# Mutating a minibinder against a HigA family antidote protein

The target was a HigA family addiction module antidote protein from Oscillatoriaceae.

Target sequence: MSVSQLRLLPVHPGEVLFEDFLKPTNMSAKELAAALKVSDGEIAAIINGEGGIEANIALRLARFFGTSEEVWMNLQSRYELEVAKDSLKEAIEREVVPFKT

Starting binder: SEEELRRRRRVLLLAYNFDYIAKFPKPPTEPVVAIVQSLRDSMKSFLKELEEADDDDEDEEDERIKKMLRYNIKMIEAILKKLEEELKQ

A model of the two together, with the target as the first chain:
């Protein structure tokens, strides 16, 4: 299977958080919420794909794990674009004409 | 499987964002080192799968991804070596 087929699979940033950060460290969602000083429900929603990573959580994750804030915001924005493209692309292409020079 | 495809997709996303990931805290901790080790292992595994793929669907994008993964792995190995040395202090 080609790499271009992998790009058709939107991945919520919460999946990345759980699989690539929590699992390797044996950290539970509840432990993360306590460490970030946020509610258990907020972290659970992110991990389950029911809520997005917003700036507040991105800043806390960056401080806790030592990543940039941008990695979390980039994962979130890419996910939003990939999901939106599936439903909106044809309408946008019909309705919006590219700016020509 | 779908689970394997999602794992490969996550590795690709992390690889594209590698420069943003590589700002790990100082001094390092065992959990942070574990995250970096897991990322290295995932990238190596994905690269190996791409290099061992013997099919007709390889293209120019696949070659660009292989080059990106080789670069990221080289950089993360250097980072990991420093983090592991600092952790032992």
């Amino acid at each position: 299977m080609s790499v271009s087929q992998l790009r058709l699979l939107p991945v919520h940033p919460g999946e990345v958080l759980f699989e690539d950060f929590l699992k390797p460290t044996n950290m539970s969602a509840k432990e993360l919420a306590a460490a970030l000083k946020v509610s258990d429900g907020e972290i659970a929603a992110i991990i389950n794909g029911e809520g997005g990573i917003e700036a507040n959580i991105a800043l806390r994750l960056a401080r806790f794990f030592g990543t940039s804030e941008e990695v979390w915001m980039n994962l979130q924005s890419r996910y939003e674009l990939e999901v939106a493209k599936d439903s909106l692309k044809e309408a946008i292409e019909r309705e919006v004409v590219p700016f020509k020079t | 499987s779908e689970e394997e495809l999602r794992r490969r997709r996550r590795v690709l996303l992390l690889a594209y964002n590698f420069d943003y990931i590589a700002k790990f805290p100082k001094p390092p901790t065992e959990p942070v080192v574990a995250i970096v080790q897991s990322l290295r292992d995932s990238m190596k595994s994905f690269l190996k799968e791409l290099e061992e793929a013997d099919d007709d669907d390889e293209d120019e994008e696949d070659e660009r991804i292989k080059k990106m993964l080789r670069y990221n792995i080289k950089m993360i190995e250097a980072i990991l070596k420093k983090l592991e040395e600092e952790l032992k202090q």

All structures and binding effects described here were predicted by computation, and none was measured.

## Helix 1 and the loop before helix 3

Step 1 introduced p.Leu5Ala/p.Tyr20Leu into binder helix 1. Leu5 had rested against target Met1, Leu6 and Leu9, while Tyr20 lay against target Glu70 and Val71 and hydrogen-bonded through its backbone to Ser68. The predicted affinity improved on the starting design, and the variant became the parent sequence. Ala5 reached only Met1, and Leu20 kept the tyrosine's contacts. Binder Leu12 also gained target Leu6, and binder Asn17 gained target Val71. Smaller side chains may have let the helix settle, but neither mutation could be credited alone.

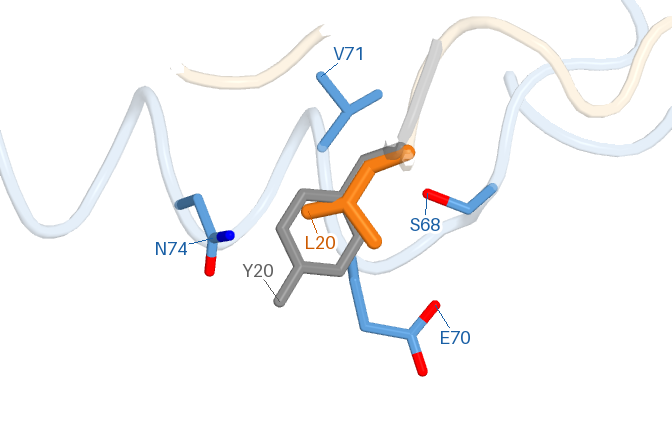
Binder p.Tyr20Leu beside target Ser68, Glu70, Val71 and Asn74, with the old side chain gray, the new one orange and target residues blue. Each close-up shows one of several predicted models, with close polar atoms joined by dashes; the text counts only contacts that most of the models share.

Step 2, p.Asp59Tyr, replaced a loop aspartate that hydrogen-bonded to target Ser4. The binder's modelled hold on the target stayed about the same, and the parent sequence was kept. Tyr59 found no lasting partner, but neighboring Glu58 bonded to the backbone of target Ser4, perhaps compensating.

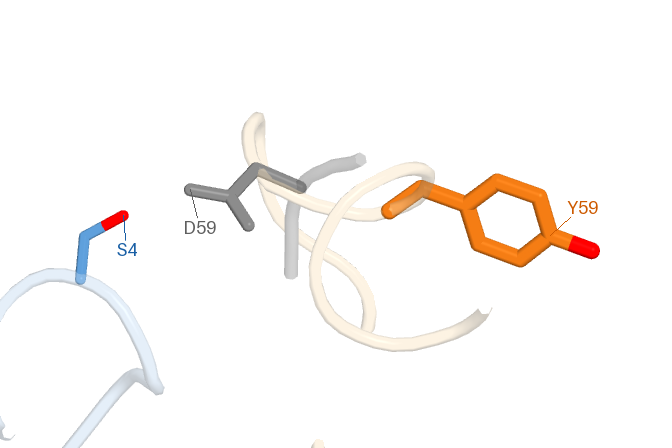
Binder p.Asp59Tyr near target Ser4.

Step 3, p.Leu14Trp, enlarged a helix 1 residue that sat against target Val16 and Asp20. Weaker binding was computed, and the mutation was dropped. Trp14 touched target Val16, Phe21 and Val71 and hydrogen-bonded to Asp20, but binder Arg9 and Arg10 lost their packing against target Arg7 and Val11, respectively. The bulky indole probably won its contacts by disturbing the preceding helical turn.

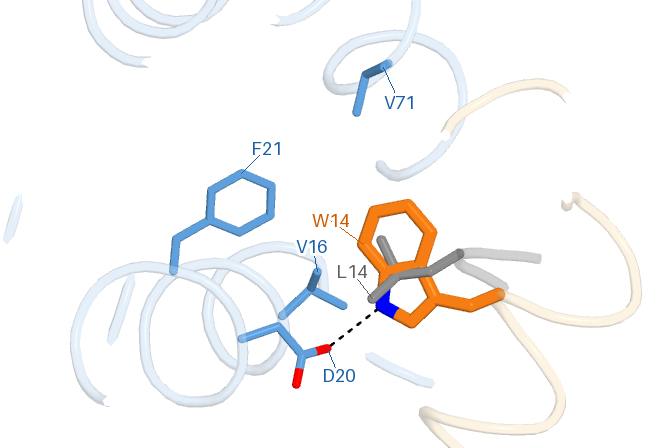
Binder p.Leu14Trp among target Val16, Asp20, Phe21 and Val71.

## Around target Asp20 and Asn74

Step 4 made p.Ser38His in helix 2, where the serine touched target Pro24. Set against the parent sequence, the variant was predicted to be a stronger binder, and it was carried forward. His38 kept Pro24 and also lay against target Asp20, forming a hydrogen bond with it. Histidine's longer reach and ability to donate to a carboxylate likely outweighed a few nonpolar contacts lost elsewhere.

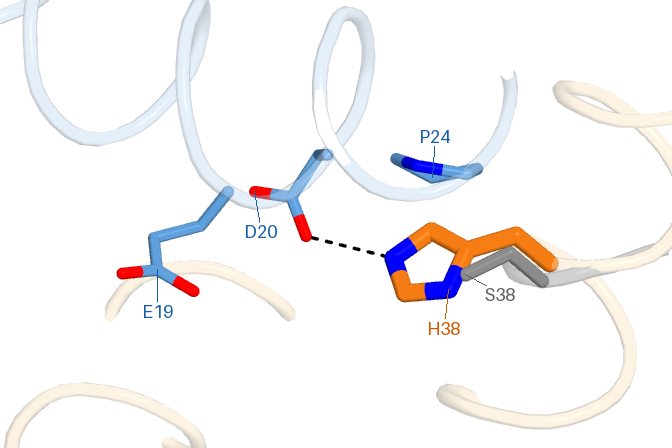
Binder p.Ser38His beside target Glu19, Asp20 and Pro24.

Step 5 combined p.Asn17Phe/p.His38Ser. Asn17 had touched target Val71 and hydrogen-bonded to Asn74, and His38 had engaged target Asp20 and Pro24. Predicted affinity fell far below that of the parent sequence, so both mutations were discarded. Phe17 lay against target Asn74 and Leu75 without the hydrogen bond, Ser38 kept only Pro24, and binder Tyr16 lost its bond to target Arg7. Undoing step 4 presumably explained part of the drop. Its size suggested that replacing a polar amide with a large ring at position 17 also cost something.

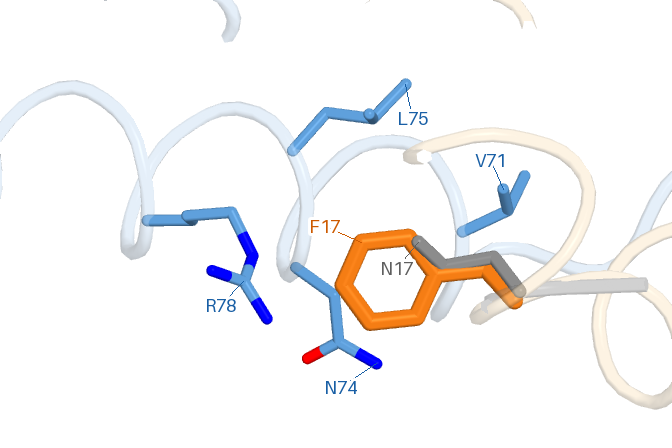
Binder p.Asn17Phe among target Val71, Asn74, Leu75 and Arg78.

## Around target Arg7

Step 6, p.Tyr16Glu, changed the helix 1 tyrosine that hydrogen-bonded to target Arg7. With this mutation the modelled hold tightened, and the variant became the parent sequence. Glu16 formed salt bridges with target Arg7 and Arg78, and binder Leu12 came into contact with Arg7. A carboxylate probably suited this positive patch better than a neutral hydroxyl, especially with binder Arg9 adding positive charge nearby.

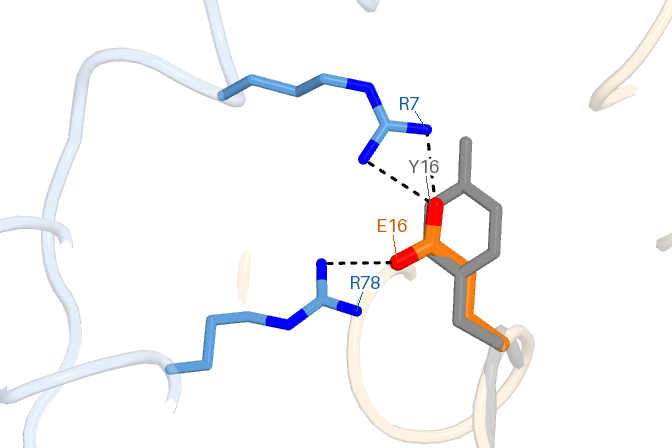
Binder p.Tyr16Glu with target Arg7 and Arg78.

Step 7, p.Leu12Ala, shortened a helix 1 side chain that lay against target Val3 and Arg7. The computation gave much weaker binding, and the leucine was kept. Ala12 made no persistent target contact, and binder Arg6 and Arg9 lost their packing against target Leu9 and Arg7, respectively. Leucine likely filled the space between Val3 and the arginine's hydrocarbon stem, supporting the target's N-terminal segment in a way a methyl group could not.

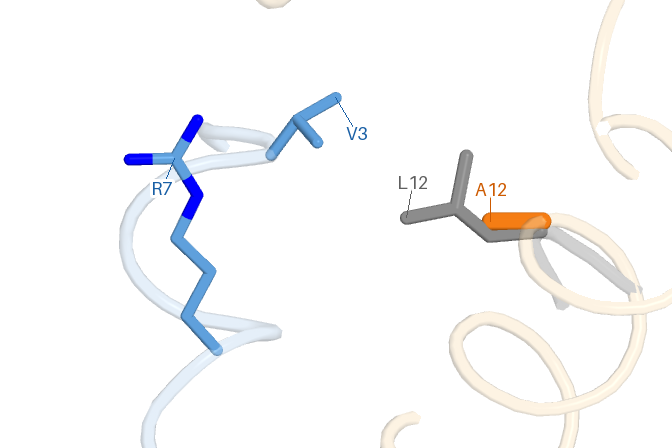
Binder p.Leu12Ala near target Val3 and Arg7.

## Helix 2 and the preceding loop

Step 8, p.Val32Ala, trimmed a helix 2 residue that only grazed target Phe65. The variant was predicted to bind about as well as the parent sequence and was not adopted. Ala32 had no stable contact, and binder Asp59 lost a hydrogen bond to target Ser2. Both interactions appeared marginal.

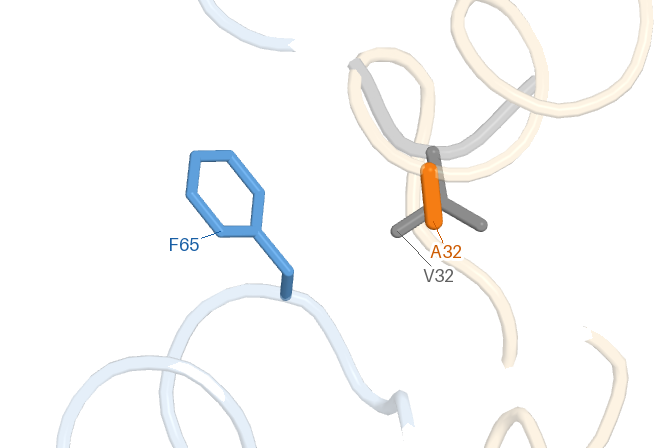
Binder p.Val32Ala near target Phe65.

Step 9, p.Lys23Arg, exchanged a loop lysine that leaned on target Ser68. Predicted affinity showed no real departure from the parent sequence, which stayed in place. Arg23 touched the same serine, as might be expected of another long, positively charged side chain.

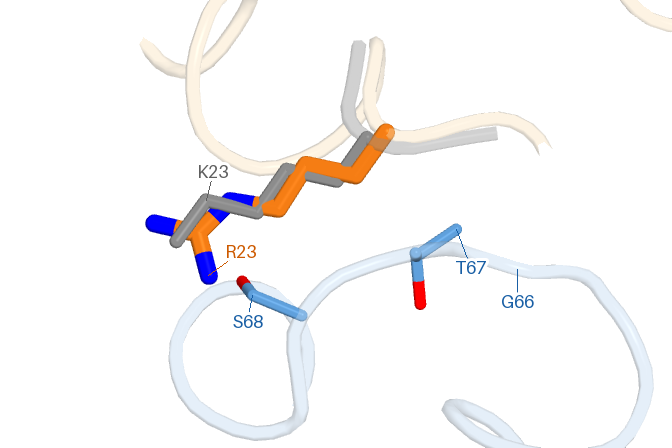
Binder p.Lys23Arg beside target Gly66, Thr67 and Ser68.

Step 10, p.Leu50Ser, removed a helix 2 contact with target Val3. The modelled hold was essentially unchanged, and the mutation was not retained. Ser50 no longer reached the target, and binder Asp59 lost its bonds to target Ser2 and Ser4. Binder Leu12 and helix 3 still covered Val3, which may have made Leu50 dispensable.

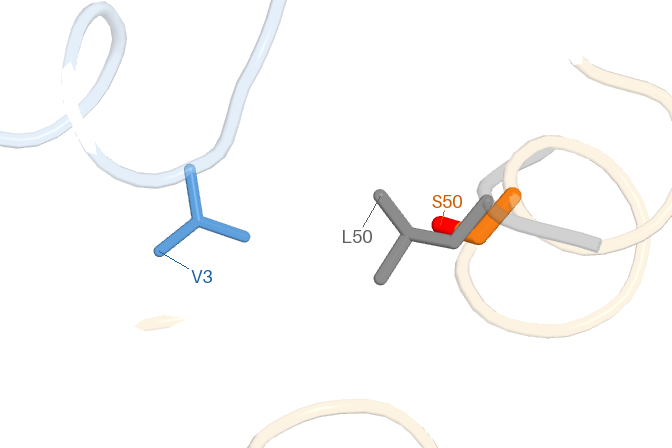
Binder p.Leu50Ser near target Val3.

## The contact face of helix 1

Step 11, p.Glu16Arg, reversed the charge of the residue that bridged target Arg7 and Arg78. Binding was computed to weaken, so the glutamate stayed. The salt bridges disappeared, Arg16 sat close to the like-charged Arg78, and binder Leu12 lost contact with target Arg7. Repulsion had probably replaced attraction, in keeping with step 6.

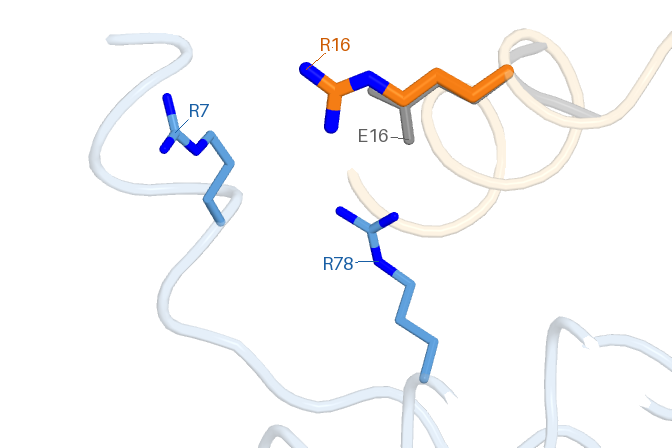
Binder p.Glu16Arg with target Arg7 and Arg78.

Step 12, p.Leu14Met, returned to the leucine against target Val16 and Asp20. The variant was an equivalent binder in the prediction, and the parent sequence was kept. Met14 preserved both contacts. Taken with step 3, this suggested room for a medium-sized nonpolar chain, but not comfortably for tryptophan.

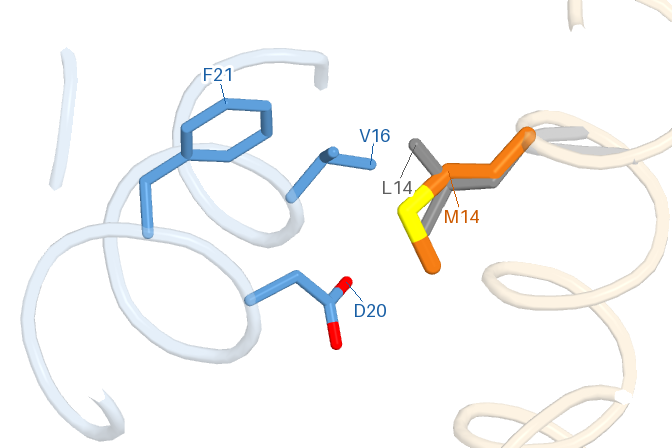
Binder p.Leu14Met beside target Val16, Asp20 and Phe21.

Step 13 paired p.Arg8Asp/p.Ala53Met. Arg8 in helix 1 had touched target Leu6, whereas Ala53, in a loop, had no regular target partner. Predicted affinity remained about level, and neither mutation was carried forward. Asp8 still touched Leu6, Met53 reached target Ser2, and the contacts of helix 3 rearranged. Charge at position 8 seemed to matter little, although opposing effects of the two mutations could not be excluded.

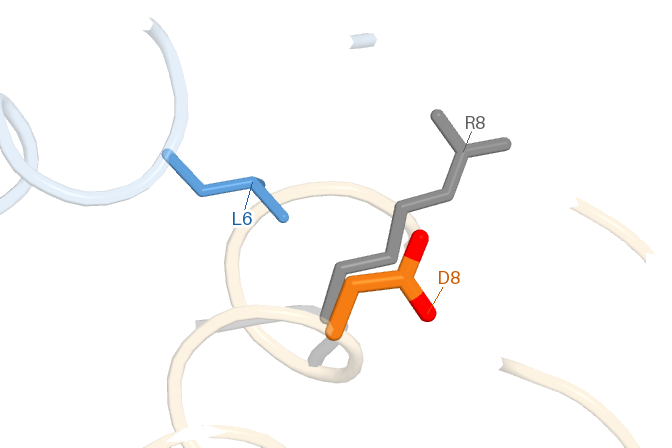
Binder p.Arg8Asp beside target Leu6.

## The target's Gly66 loop and N-terminal segment

Step 14, p.Lys23Leu, put a nonpolar residue in place of the loop lysine touching target Ser68. The modelled hold loosened, and the lysine was retained. Leu23 formed a backbone hydrogen bond with Ser68 and rested on target Val71, while binder Asn17 lost Val71 and binder Leu14 lost target Asp20. With other contacts gained along helix 1, these changes did not clearly explain the decline. Since arginine had been tolerated, the position may prefer a long, charged side chain.

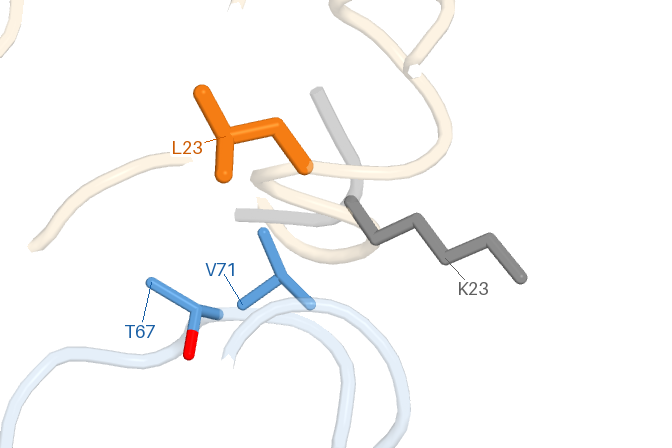
Binder p.Lys23Leu near target Thr67 and Val71, with the old binder laid onto the new pose.

Step 15, p.Ile35Lys, placed a charge in helix 2 where isoleucine nestled against target Phe21, Thr25 and Phe65. Weaker binding was computed, and the mutation was set aside. Lys35 kept Phe21 and hydrogen-bonded to the backbone of target Phe65 and Gly66, but the backbone bond between binder Phe24 and Gly66 was lost. The new bonds probably could not repay the lost hydrophobic packing and the cost of partly burying a charge.

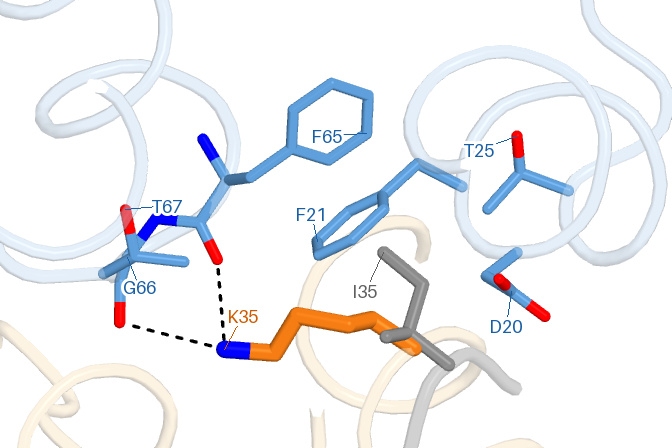
Binder p.Ile35Lys among target Asp20, Phe21, Thr25, Phe65, Gly66 and Thr67.

Step 16 introduced p.Ala5Leu/p.Glu16Lys. Ala5 had touched target Met1, and Glu16 had paired with target Arg7 and Arg78. Against the parent sequence, the variant was predicted to be a weaker binder, and it was not kept. Leu5 only brushed target Leu6 and Leu9, while Lys16 lost the salt bridges and lay near the positive Arg7. By analogy with step 11, charge reversal was the likelier cause, though the share of Leu5 was not isolated.

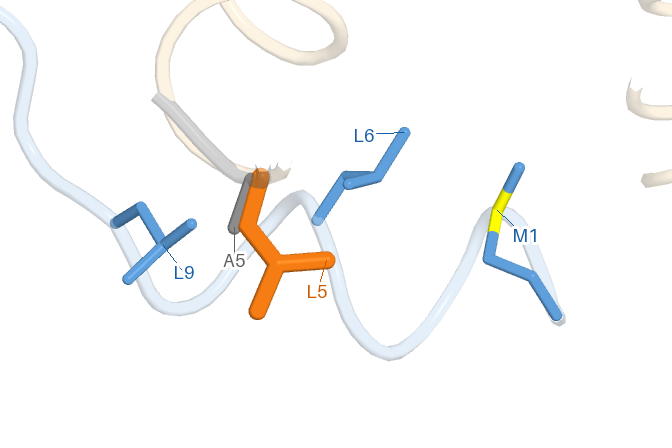
Binder p.Ala5Leu near target Met1, Leu6 and Leu9.

## What the target asks of a binder

The best design came from step 6 and carried p.Leu5Ala/p.Tyr16Glu/p.Tyr20Leu/p.Ser38His. It was predicted to bind far better than the starting design, with a confidently modelled interface.

Final binder: SEEEARRRRRVLLLAENFDLIAKFPKPPTEPVVAIVQHLRDSMKSFLKELEEADDDDEDEEDERIKKMLRYNIKMIEAILKKLEEELKQ

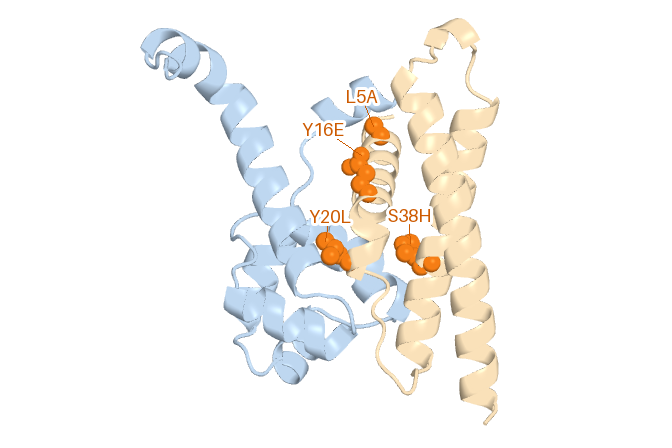
The whole final complex, with the target pale blue, the binder pale orange and side chains that differ from the start as orange spheres.

On binder helix 1, the predictions favored leucine at position 12 against target Val3 and Arg7, glutamate at 16 bridging target Arg7 and Arg78, and leucine or methionine at 14 against target Val16 and Asp20. They also appeared to favor asparagine at 17, bonded to target Asn74. Ala5 and Leu20 were favored as a pair. Binder Arg6, Arg9 and Arg10 formed salt bridges with target Glu15, Glu82 and Asp20, and binder Leu13 lay against target Val11, Leu75 and Arg78, but these positions were never varied.

Beyond that helix, the predictions favored hydrophobic isoleucine at binder position 35 against target Phe21 and Phe65, histidine at 38 reaching target Asp20, and lysine or arginine at 23. Binder positions 8, 32, 50, 53 and 59 tolerated the mutations tried.

The changes to avoid, on these predictions, were truncating Leu12, putting positive charge at 16 or 35, placing leucine at 23, and adding a bulky aromatic at 14 or, probably, 17. New contacts did not ensure tighter predicted binding when they came at the expense of existing packing and hydrogen bonds.